# Mutating a nanobody against UPF0122 protein XD52_0841

The target is the bacterial UPF0122 protein XD52_0841.

Target sequence: MKVDRFFVCLLIDFYGGLLTPNQREIMKLYYEDDLSLGEIAEEFGISRQAVYYTLKRGLNRLKRIEEKLGLVKRFIEHFTLFEEIKREIDAVLNGLPYESRVKLEAILGKIDGLIERGDLLV

Starting nanobody, numbered sequentially along its chain: QVQLVESGGGLVQAEGSLRLSCLVSGDRFILYNLGWYRQAPGKQREFVARINLLGRTKYADSVRGRFTISKDNSKKTLYLQMGSLQPEDTAVYYCRLIQDSRYWGQGTQVTVSS

This is the structural model for those sequences.
Amino acid sequence: MKVDRFFVCLLIDFYGGLLTPNQREIMKLYYEDDLSLGEIAEEFGISRQAVYYTLKRGLNRLKRIEEKLGLVKRFIEHFTLFEEIKREIDAVLNGLPYESRVKLEAILGKIDGLIERGDLLV
Amino acid sequence: QVQLVESGGGLVQAEGSLRLSCLVSGDRFILYNLGWYRQAPGKQREFVARINLLGRTKYADSVRGRFTISKDNSKKTLYLQMGSLQPEDTAVYYCRLIQDSRYWGQGTQVTVSS
């Protein structure tokens, strides 16, 4: 598997519920719990090759869903943009009069609220 | 580069409670899936709990119902609330970035006396 593990974990987080229960569990054991193909094969009573193909099919399905929906990409883009906006506000905050600082701190609070409600970034 | 630093370990009586903390460096904390592992003397390191960026959790059977994992995005901190502690919970507890196995904390000792 040459796909970035960090990104695969995000795909599982966003779309794992759209996989079959067996696909989802096998993918979590491999990508989140670091079990080997052999360990997963033993647990499920199947061959290593069957585990490998289940992982490959599961990953391909997650990639196709992301190609259509783009939720992971959108989440990352929005989070990155909001963090950049926060940094720009923070950069000018200490040089402002009290009233302006209070208003910008309120805006930062709203941005933090959007980030904490991760579902709003998609 | 991610750094993880555990704290909150110590000596506690059986049936007691303890809360571990893991401070995580990094601008992308909200994207992190984080977990707790433990290693008792003479045993292999074992999974305890994990939480993903959406707040979904998983627990090892041995701790389900007794331990609660959580995180605070504003403090960039992962927590493990441990209740109903037993001597077999004695271990060094580690926090870890799930998405990249290179990043672990240094560990914090938890000792449960009978």
């Amino acid at each position: 598997m040459k796909v970035d593990r960090f990104f695969v974990c995000l795909l599982i987080d966003f779309y794992g519920g759209l996989l079959t229960p067996n696909q989802r569990e096998i993918m979590k054991l491999y990508y989140e719990d670091d079990l080997s193909l052999g360990e997963i094969a033993e647990e499920f009573g199947i061959s290593r090759q069957a585990v490998y193909y289940t992982l490959k099919r599961g990953l391909n399905r997650l990639k196709r869903i992301e190609e259509k929906l783009g939720l992971v990409k959108r989440f990352i883009e929005h989070f990155t943009l909001f963090e950049e906006i926060k940094r720009e506000i923070d950069a000018v905050l200490n040089g402002l009069p009290y009233e302006s600082r209070v208003k910008l701190e309120a805006i930062l609070g709203k941005i933090d609220g959007l980030i904490e409600r991760g579902d709003l970034l998609v | 580069q991610v750094q993880l630093v555990e704290s909150g370990g110590g000596l506690v009586q059986a049936e007691g409670s303890l809360r571990l903390s893991c401070l995580v460096s990094g601008d992308r904390f909200i994207l992190y899936n984080l977990g707790w592992y433990r290693q008792a003397p003479g045993k292999q390191r074992e999974f305890v709990a994990r939480i993903n960026l959406l707040g979904r959790t998983k627990y090892a059977d041995s701790v389900r119902g007794r331990f609660t994992i959580s995180k605070d995005n504003s403090k960039k901190t992962l927590y493990l609330q441990m209740g109903s502690l037993q001597p077999e919970d004695t271990a060094v507890y580690y926090c870890r970035l799930i998405q990249d196995s290179r990043y672990w904390g240094q560990g914090t000792q938890v000792t449960v006396s009978s």

Every structure here, and every gain or loss in binding, is a computational estimate rather than a measurement.

## Leu31Phe+Asn33Asp+Asp100Ser

Does binding survive Leu31Phe+Asn33Asp+Asp100Ser intact? No, it is predicted to weaken sharply, with no reliable pose. In the parent (the best design so far), CDR1's Leu31 rests against target Phe6 and Phe75, Asn33 hydrogen-bonds to target Asp13, and CDR3's Asp100 makes no lasting contact. An aspartate facing Asp13 could be repelled.

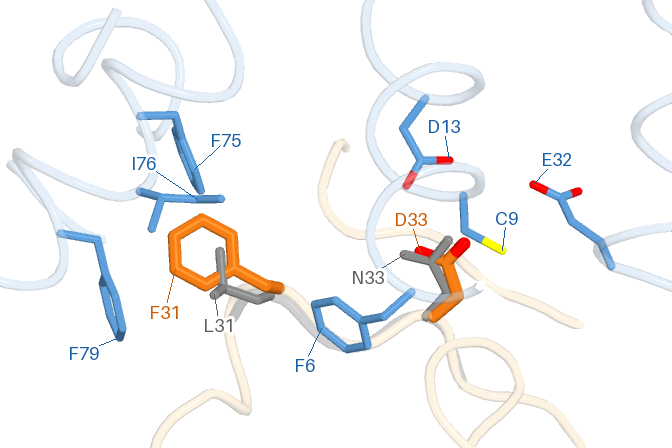
Leu31Phe and Asn33Asp overlaid on the parent's pose near target Phe6, Asp13 and Phe75, with old side chains gray, new ones orange and target residues blue. Dashes in these pictures mark polar contacts in a single prediction; the text counts only contacts that most of the models share.

## Leu31Met+Gln99Glu

Is Leu31Met+Gln99Glu harmful or helpful to the complex? Very harmful, by prediction, and the binder's placement becomes uncertain. The parent's Gln99, in CDR3, lies against target Phe6 and Cys9, where a charge may be costly. Methionine keeps binder position 31 hydrophobic but changes its shape.

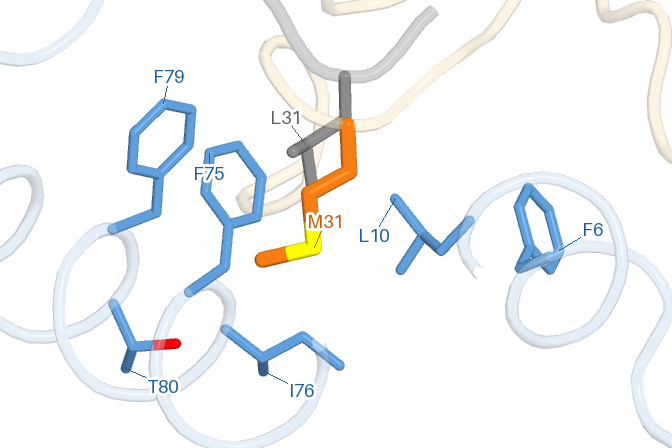
Leu31Met beside target Phe6, Phe75 and Phe79.

## Ile30Leu+Leu53Met+Arg96His

What happens to binding with Ile30Leu+Leu53Met+Arg96His? Predicted binding falls steeply. In CDR1, Leu30 keeps target Phe79 but loses Ile115. In CDR2, Met53 keeps target Leu10 and Phe75 but loses Asp13 and Phe14. CDR3's His96 gives up arginine's salt bridge to target Asp34, a loss that may outweigh escaping the like charge of target Arg5.

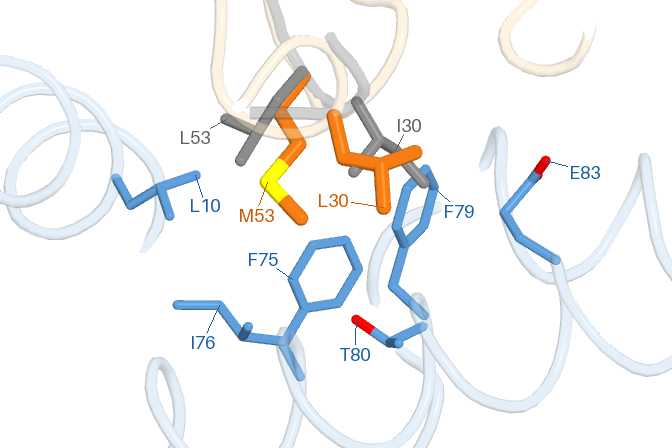
Leu53Met and Ile30Leu near target Leu10, Phe75 and Phe79, with the parent overlaid on the variant's pose.

## Asn33Gly+Leu53Asp

Does binding withstand Asn33Gly+Leu53Asp? No, the model has it much weaker and finds no dependable pose. Glycine removes the side chain that hydrogen-bonds to target Asp13. Aspartate puts a negative charge among target Leu10, Phe14, Phe75 and Asp13 itself, probably a poor substitute for leucine.

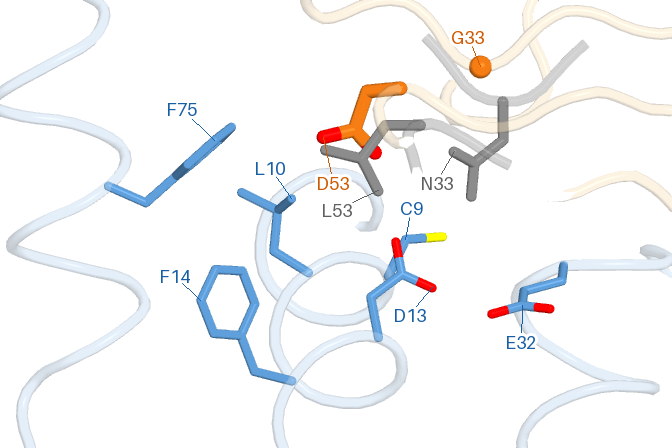
Leu53Asp and Asn33Gly near target Leu10, Asp13, Phe14 and Phe75.

## Ile30Leu+Leu31Gly

Does Ile30Leu+Leu31Gly harm or help the complex? It is predicted to do considerable harm, leaving the pose unresolved. The parent's two residues cover target Phe6, Phe75, Phe79 and Ile115. Glycine removes part of that hydrophobic cover and may loosen CDR1.

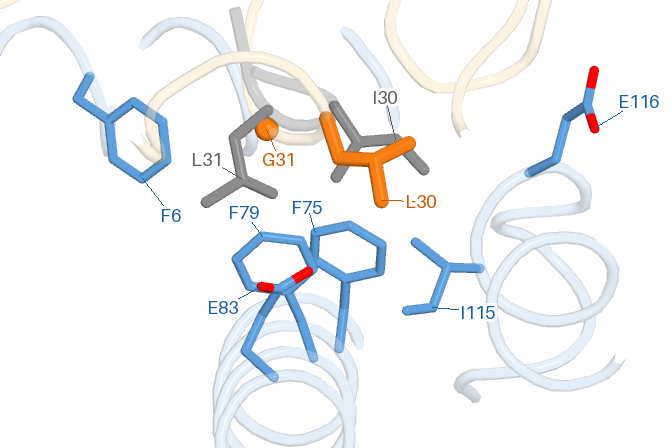
Ile30Leu and Leu31Gly near target Phe6, Phe75, Phe79 and Ile115.

## Ile30Phe+Asn33Phe+Gln99Leu

If Ile30Phe+Asn33Phe+Gln99Leu is introduced, what happens to binding? Computed binding drops heavily, and no trustworthy pose emerges. All three new side chains are hydrophobic, but Phe33 cannot replace asparagine's hydrogen bond to target Asp13, and two added rings may crowd the interface.

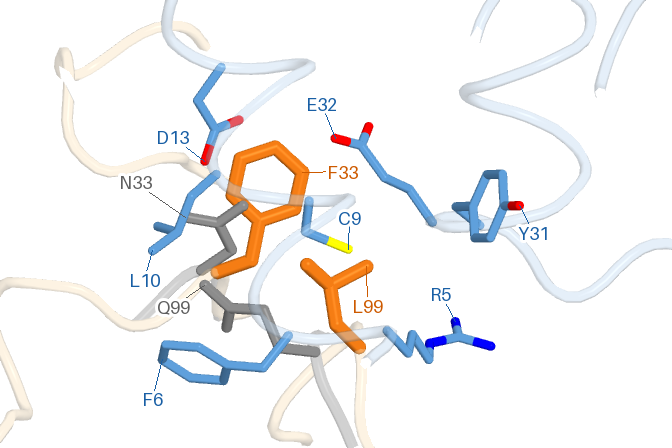
Gln99Leu and Asn33Phe overlaid on the parent's pose near target Phe6, Cys9 and Asp13.

## Asp27Gly+Arg28Gly+Gln99Asp

Does binding hold up under Asp27Gly+Arg28Gly+Gln99Asp? No, it is predicted to be far weaker, without a settled pose. In CDR1, the parent's Asp27 and Arg28 only graze target Phe79 and Phe6, respectively. Paired glycines may make that loop too flexible, while Asp99 again brings an acid toward target Phe6 and Cys9.

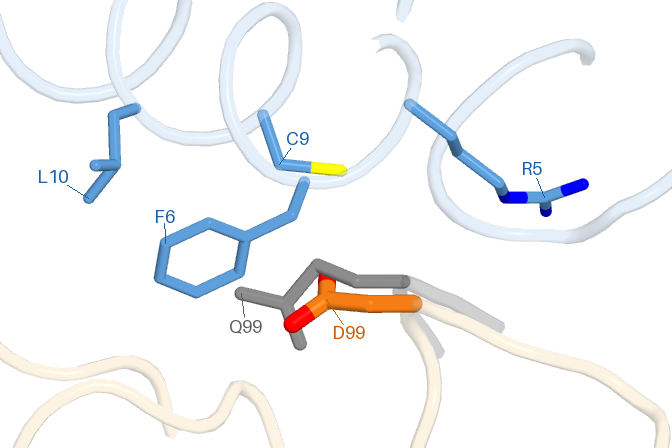
Gln99Asp beside target Arg5, Phe6 and Cys9.

## Ile30Val+Asn52Arg

Is Ile30Val+Asn52Arg harmful or helpful? Helpful, by prediction, and this variant becomes the parent. In CDR2, Asn52 hydrogen-bonded to target Asp13; the longer, positive Arg52 forms salt bridges with both Asp13 and Glu32. The smaller Val30 only brushes target Phe79 and Ile115, so arginine seems the likelier source of the gain, though neither mutation is tested alone.

Neighbors adjust too. Binder Asn33 switches from target Asp13 to the backbone of target Glu32, and binder Leu53 and Leu54 reach target Leu121. Binder Leu31 leaves target Phe6, and Leu53 leaves target Leu10.

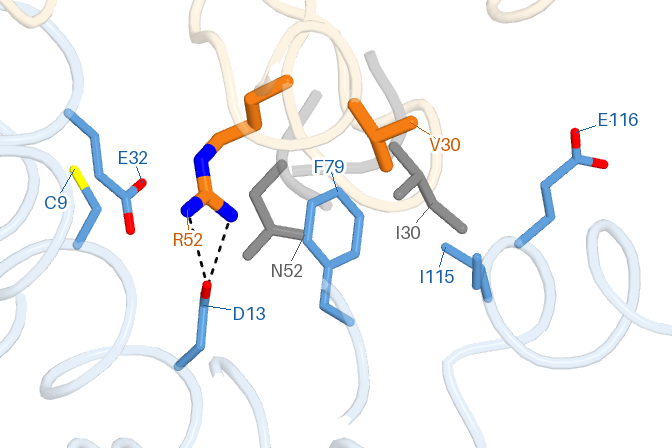
Asn52Arg and Ile30Val near target Asp13, Glu32, Phe79 and Ile115.

## Arg28Leu+Ile98His

What does Arg28Leu+Ile98His do to binding? Predicted binding decreases greatly, and the pose is lost. The parent's Arg28 skims target Asp4 and Phe6, while CDR3's Ile98 leans on target Asp33. The more polar histidine may suit that spot less well, but these contacts leave the size of the drop unexplained.

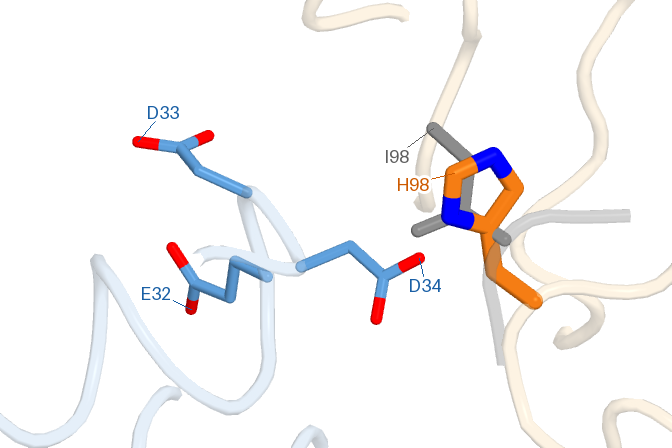
Ile98His beside target Glu32, Asp33 and Asp34.

## Arg28Trp+Tyr32Glu+Ile98Asn

Does binding survive Arg28Trp+Tyr32Glu+Ile98Asn? No, it weakens greatly in the model. Trp28 gains packing against target Phe6, Ile76 and Phe79, but CDR1's Tyr32, once a glutamate, hardly reaches Phe6. Binder Asn98 trades packing on target Asp33 for a hydrogen bond to the backbone of target Glu32. The lost packing may outweigh the gains.

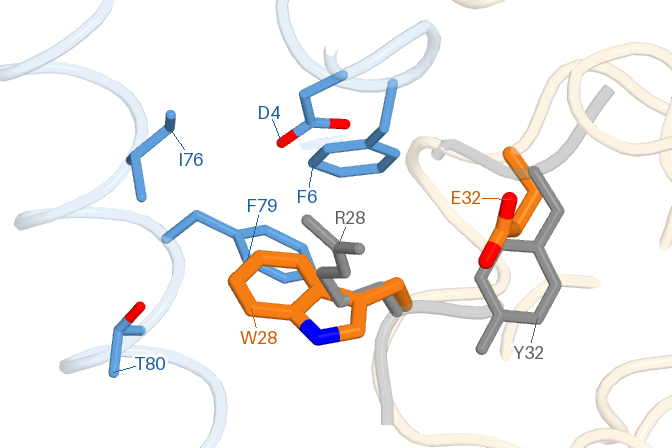
Arg28Trp and Tyr32Glu near target Phe6, Ile76 and Phe79.

## Arg52Ser+Ile98Ser

Is the complex better or worse for Arg52Ser+Ile98Ser? Much worse, by prediction. Ser52 loses the salt bridges to target Asp13 and Glu32, and Ser98 only skims target residues 31 to 34. Serine appears too short to fill either role, and it brings no charge.

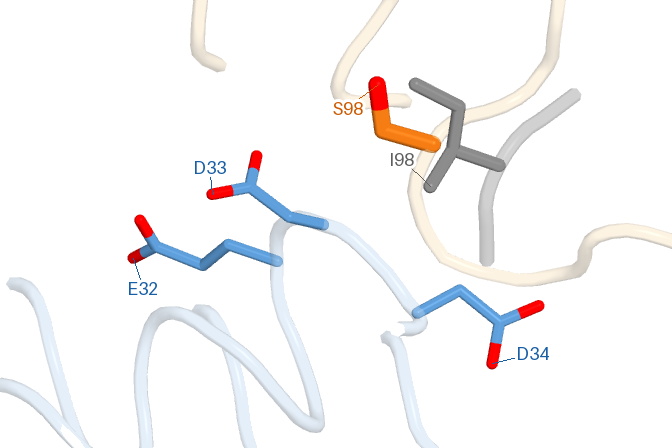
Ile98Ser beside target Glu32, Asp33 and Asp34.

## Arg28Glu+Leu31Val+Gln99Val

How does binding respond to Arg28Glu+Leu31Val+Gln99Val? Computed binding falls a long way, and the binder shifts. Val31 exchanges target Phe75 for Phe6 while keeping Phe79. Val99 leaves target Arg5 and Phe6 for Met1, which Glu28 also grazes. Binder Tyr32 loses target Phe6, suggesting that the shift disrupts packing beyond the mutated sites.

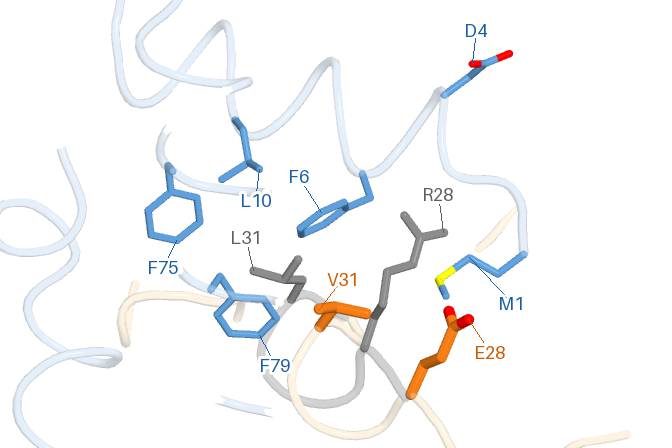
Leu31Val and Arg28Glu near target Met1, Phe6, Phe75 and Phe79.

## Arg28His+Val30Glu

Does binding come through Arg28His+Val30Glu intact? No, it is predicted to weaken markedly. His28 makes no lasting contact. Glu30 packs against target Phe79 and forms a salt bridge with Arg87, but also approaches the target's negative Glu83. The pose moves and binder Leu31 loses target Phe75, so the new bridge apparently cannot compensate.

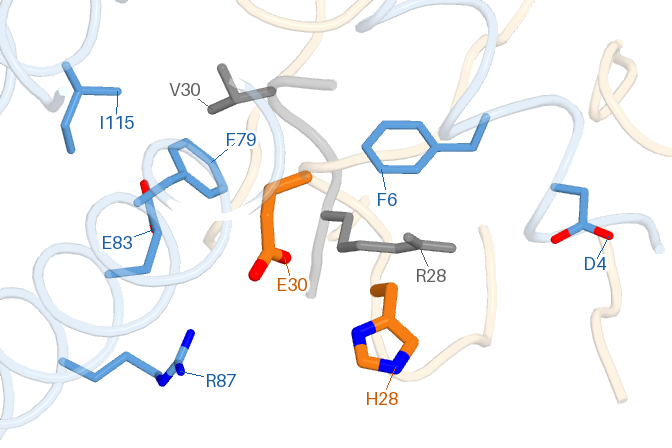
Val30Glu and Arg28His near target Phe6, Phe79, Glu83 and Arg87.

## Asp27Gly+Arg52Phe

Is Asp27Gly+Arg52Phe harmful or helpful? Very harmful, in the prediction. Binder position 27 has no stable contact before or after. Phe52 lies against target Asp13 and Glu32 without forming salt bridges, and the binder shifts. Together with the serine variant, this suggests that position 52 needs charge as well as size.

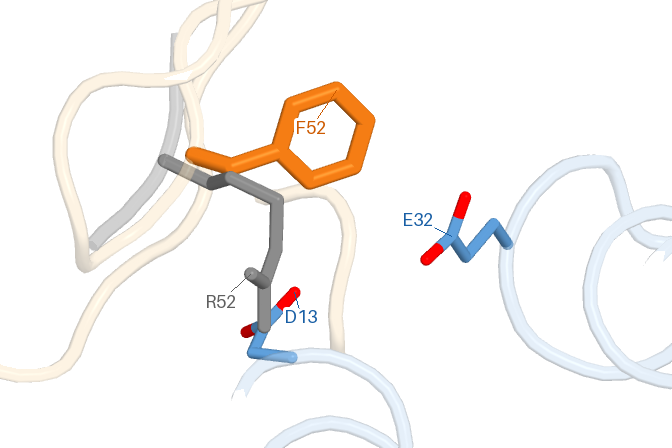
Arg52Phe beside target Asp13 and Glu32, with the parent overlaid on the variant's pose.

## Lys58Tyr+Leu97Asn

What becomes of binding with Lys58Tyr+Leu97Asn? It is predicted to decrease sharply, with no credible pose. Tyrosine cannot keep the salt bridge from CDR2's Lys58 to target Asp33, and polar asparagine replaces the CDR3 leucine that rests on target Phe6. Either loss could be responsible.

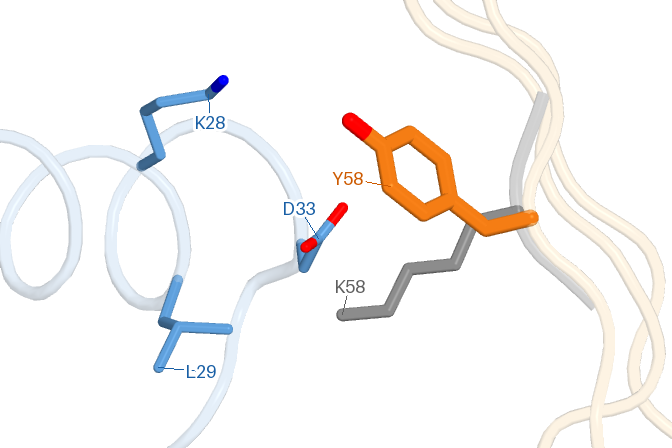
Lys58Tyr overlaid on the parent's pose near target Lys28, Leu29 and Asp33.

## Arg28Trp+Leu54Gly+Ile98Phe

Does binding survive Arg28Trp+Leu54Gly+Ile98Phe intact? Yes, it is predicted to improve, and the mutations are kept. Trp28 packs against target Phe6 and Phe79, this time with binder Tyr32 preserved. Phe98 maintains isoleucine's contact with target Asp33.

In CDR2, Gly54 gives up leucine's packing on target Arg117 and Leu121, and its backbone hydrogen-bonds to target Glu116. Binder Val30 and Leu53 now also touch Glu116, and framework Lys71 forms a salt bridge with it. Removing the leucine may allow this closer approach, but the three mutations share the credit.

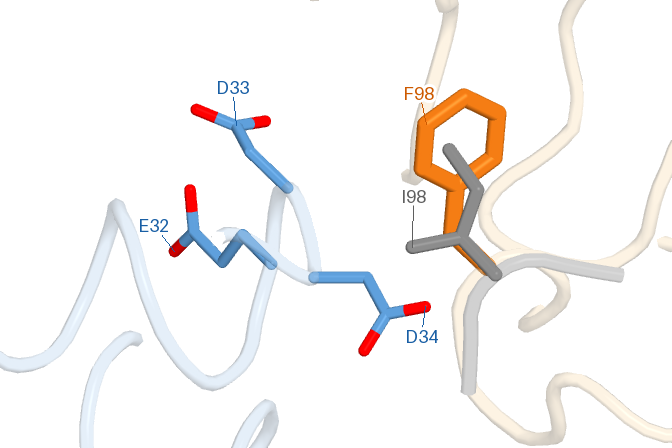
Ile98Phe beside target Glu32, Asp33 and Asp34.

## Arg28Trp+Ile30Val+Asn52Arg+Leu54Gly+Ile98Phe

The best design carries these five mutations. It is predicted to bind far better than the starting nanobody, and its interface is modelled with confidence.

Final sequence: QVQLVESGGGLVQAEGSLRLSCLVSGDWFVLYNLGWYRQAPGKQREFVARIRLGGRTKYADSVRGRFTISKDNSKKTLYLQMGSLQPEDTAVYYCRLFQDSRYWGQGTQVTVSS

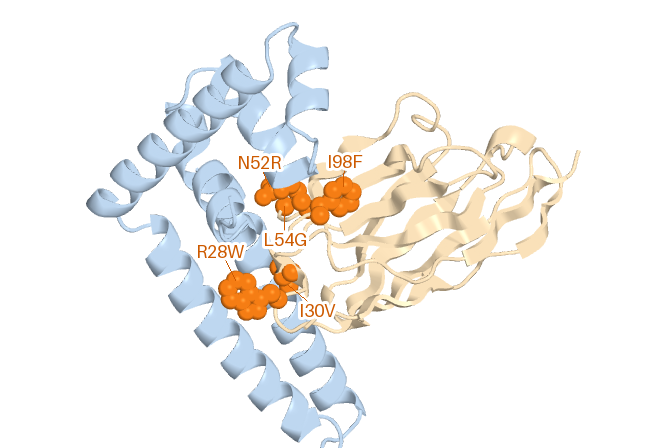
The whole final complex, with the target pale blue, the binder pale orange and side chains that differ from the start as orange spheres.

## What this target wants from a binder

The predictions favor positive side chains opposite the target's acids: Arg52 for Asp13 and Glu32, Arg50 and Lys58 for Asp33, and Arg96 for Asp34. Binder Asn33 adds a hydrogen bond to the backbone of target Glu32, and a sizeable hydrophobic residue at binder position 98 covers target Asp33.

On the target's aromatic patch of Phe6, Phe75 and Phe79, they favor rings and hydrophobic side chains, supplied by binder Trp28, Leu31, Tyr32 and Leu97, with neutral Gln99 alongside. Target Glu116 is met by the binder's Gly54 backbone, framework Lys71 and Asn73, and packing from Val30 and Leu53.

The predictions argue against acids at binder positions 30, 32, 33, 53 and 99, replacing Leu31, polar residues at 98, and removing the salt-bridging arginines or Lys58. Because every variant combines mutations, each preference for a single position remains an inference.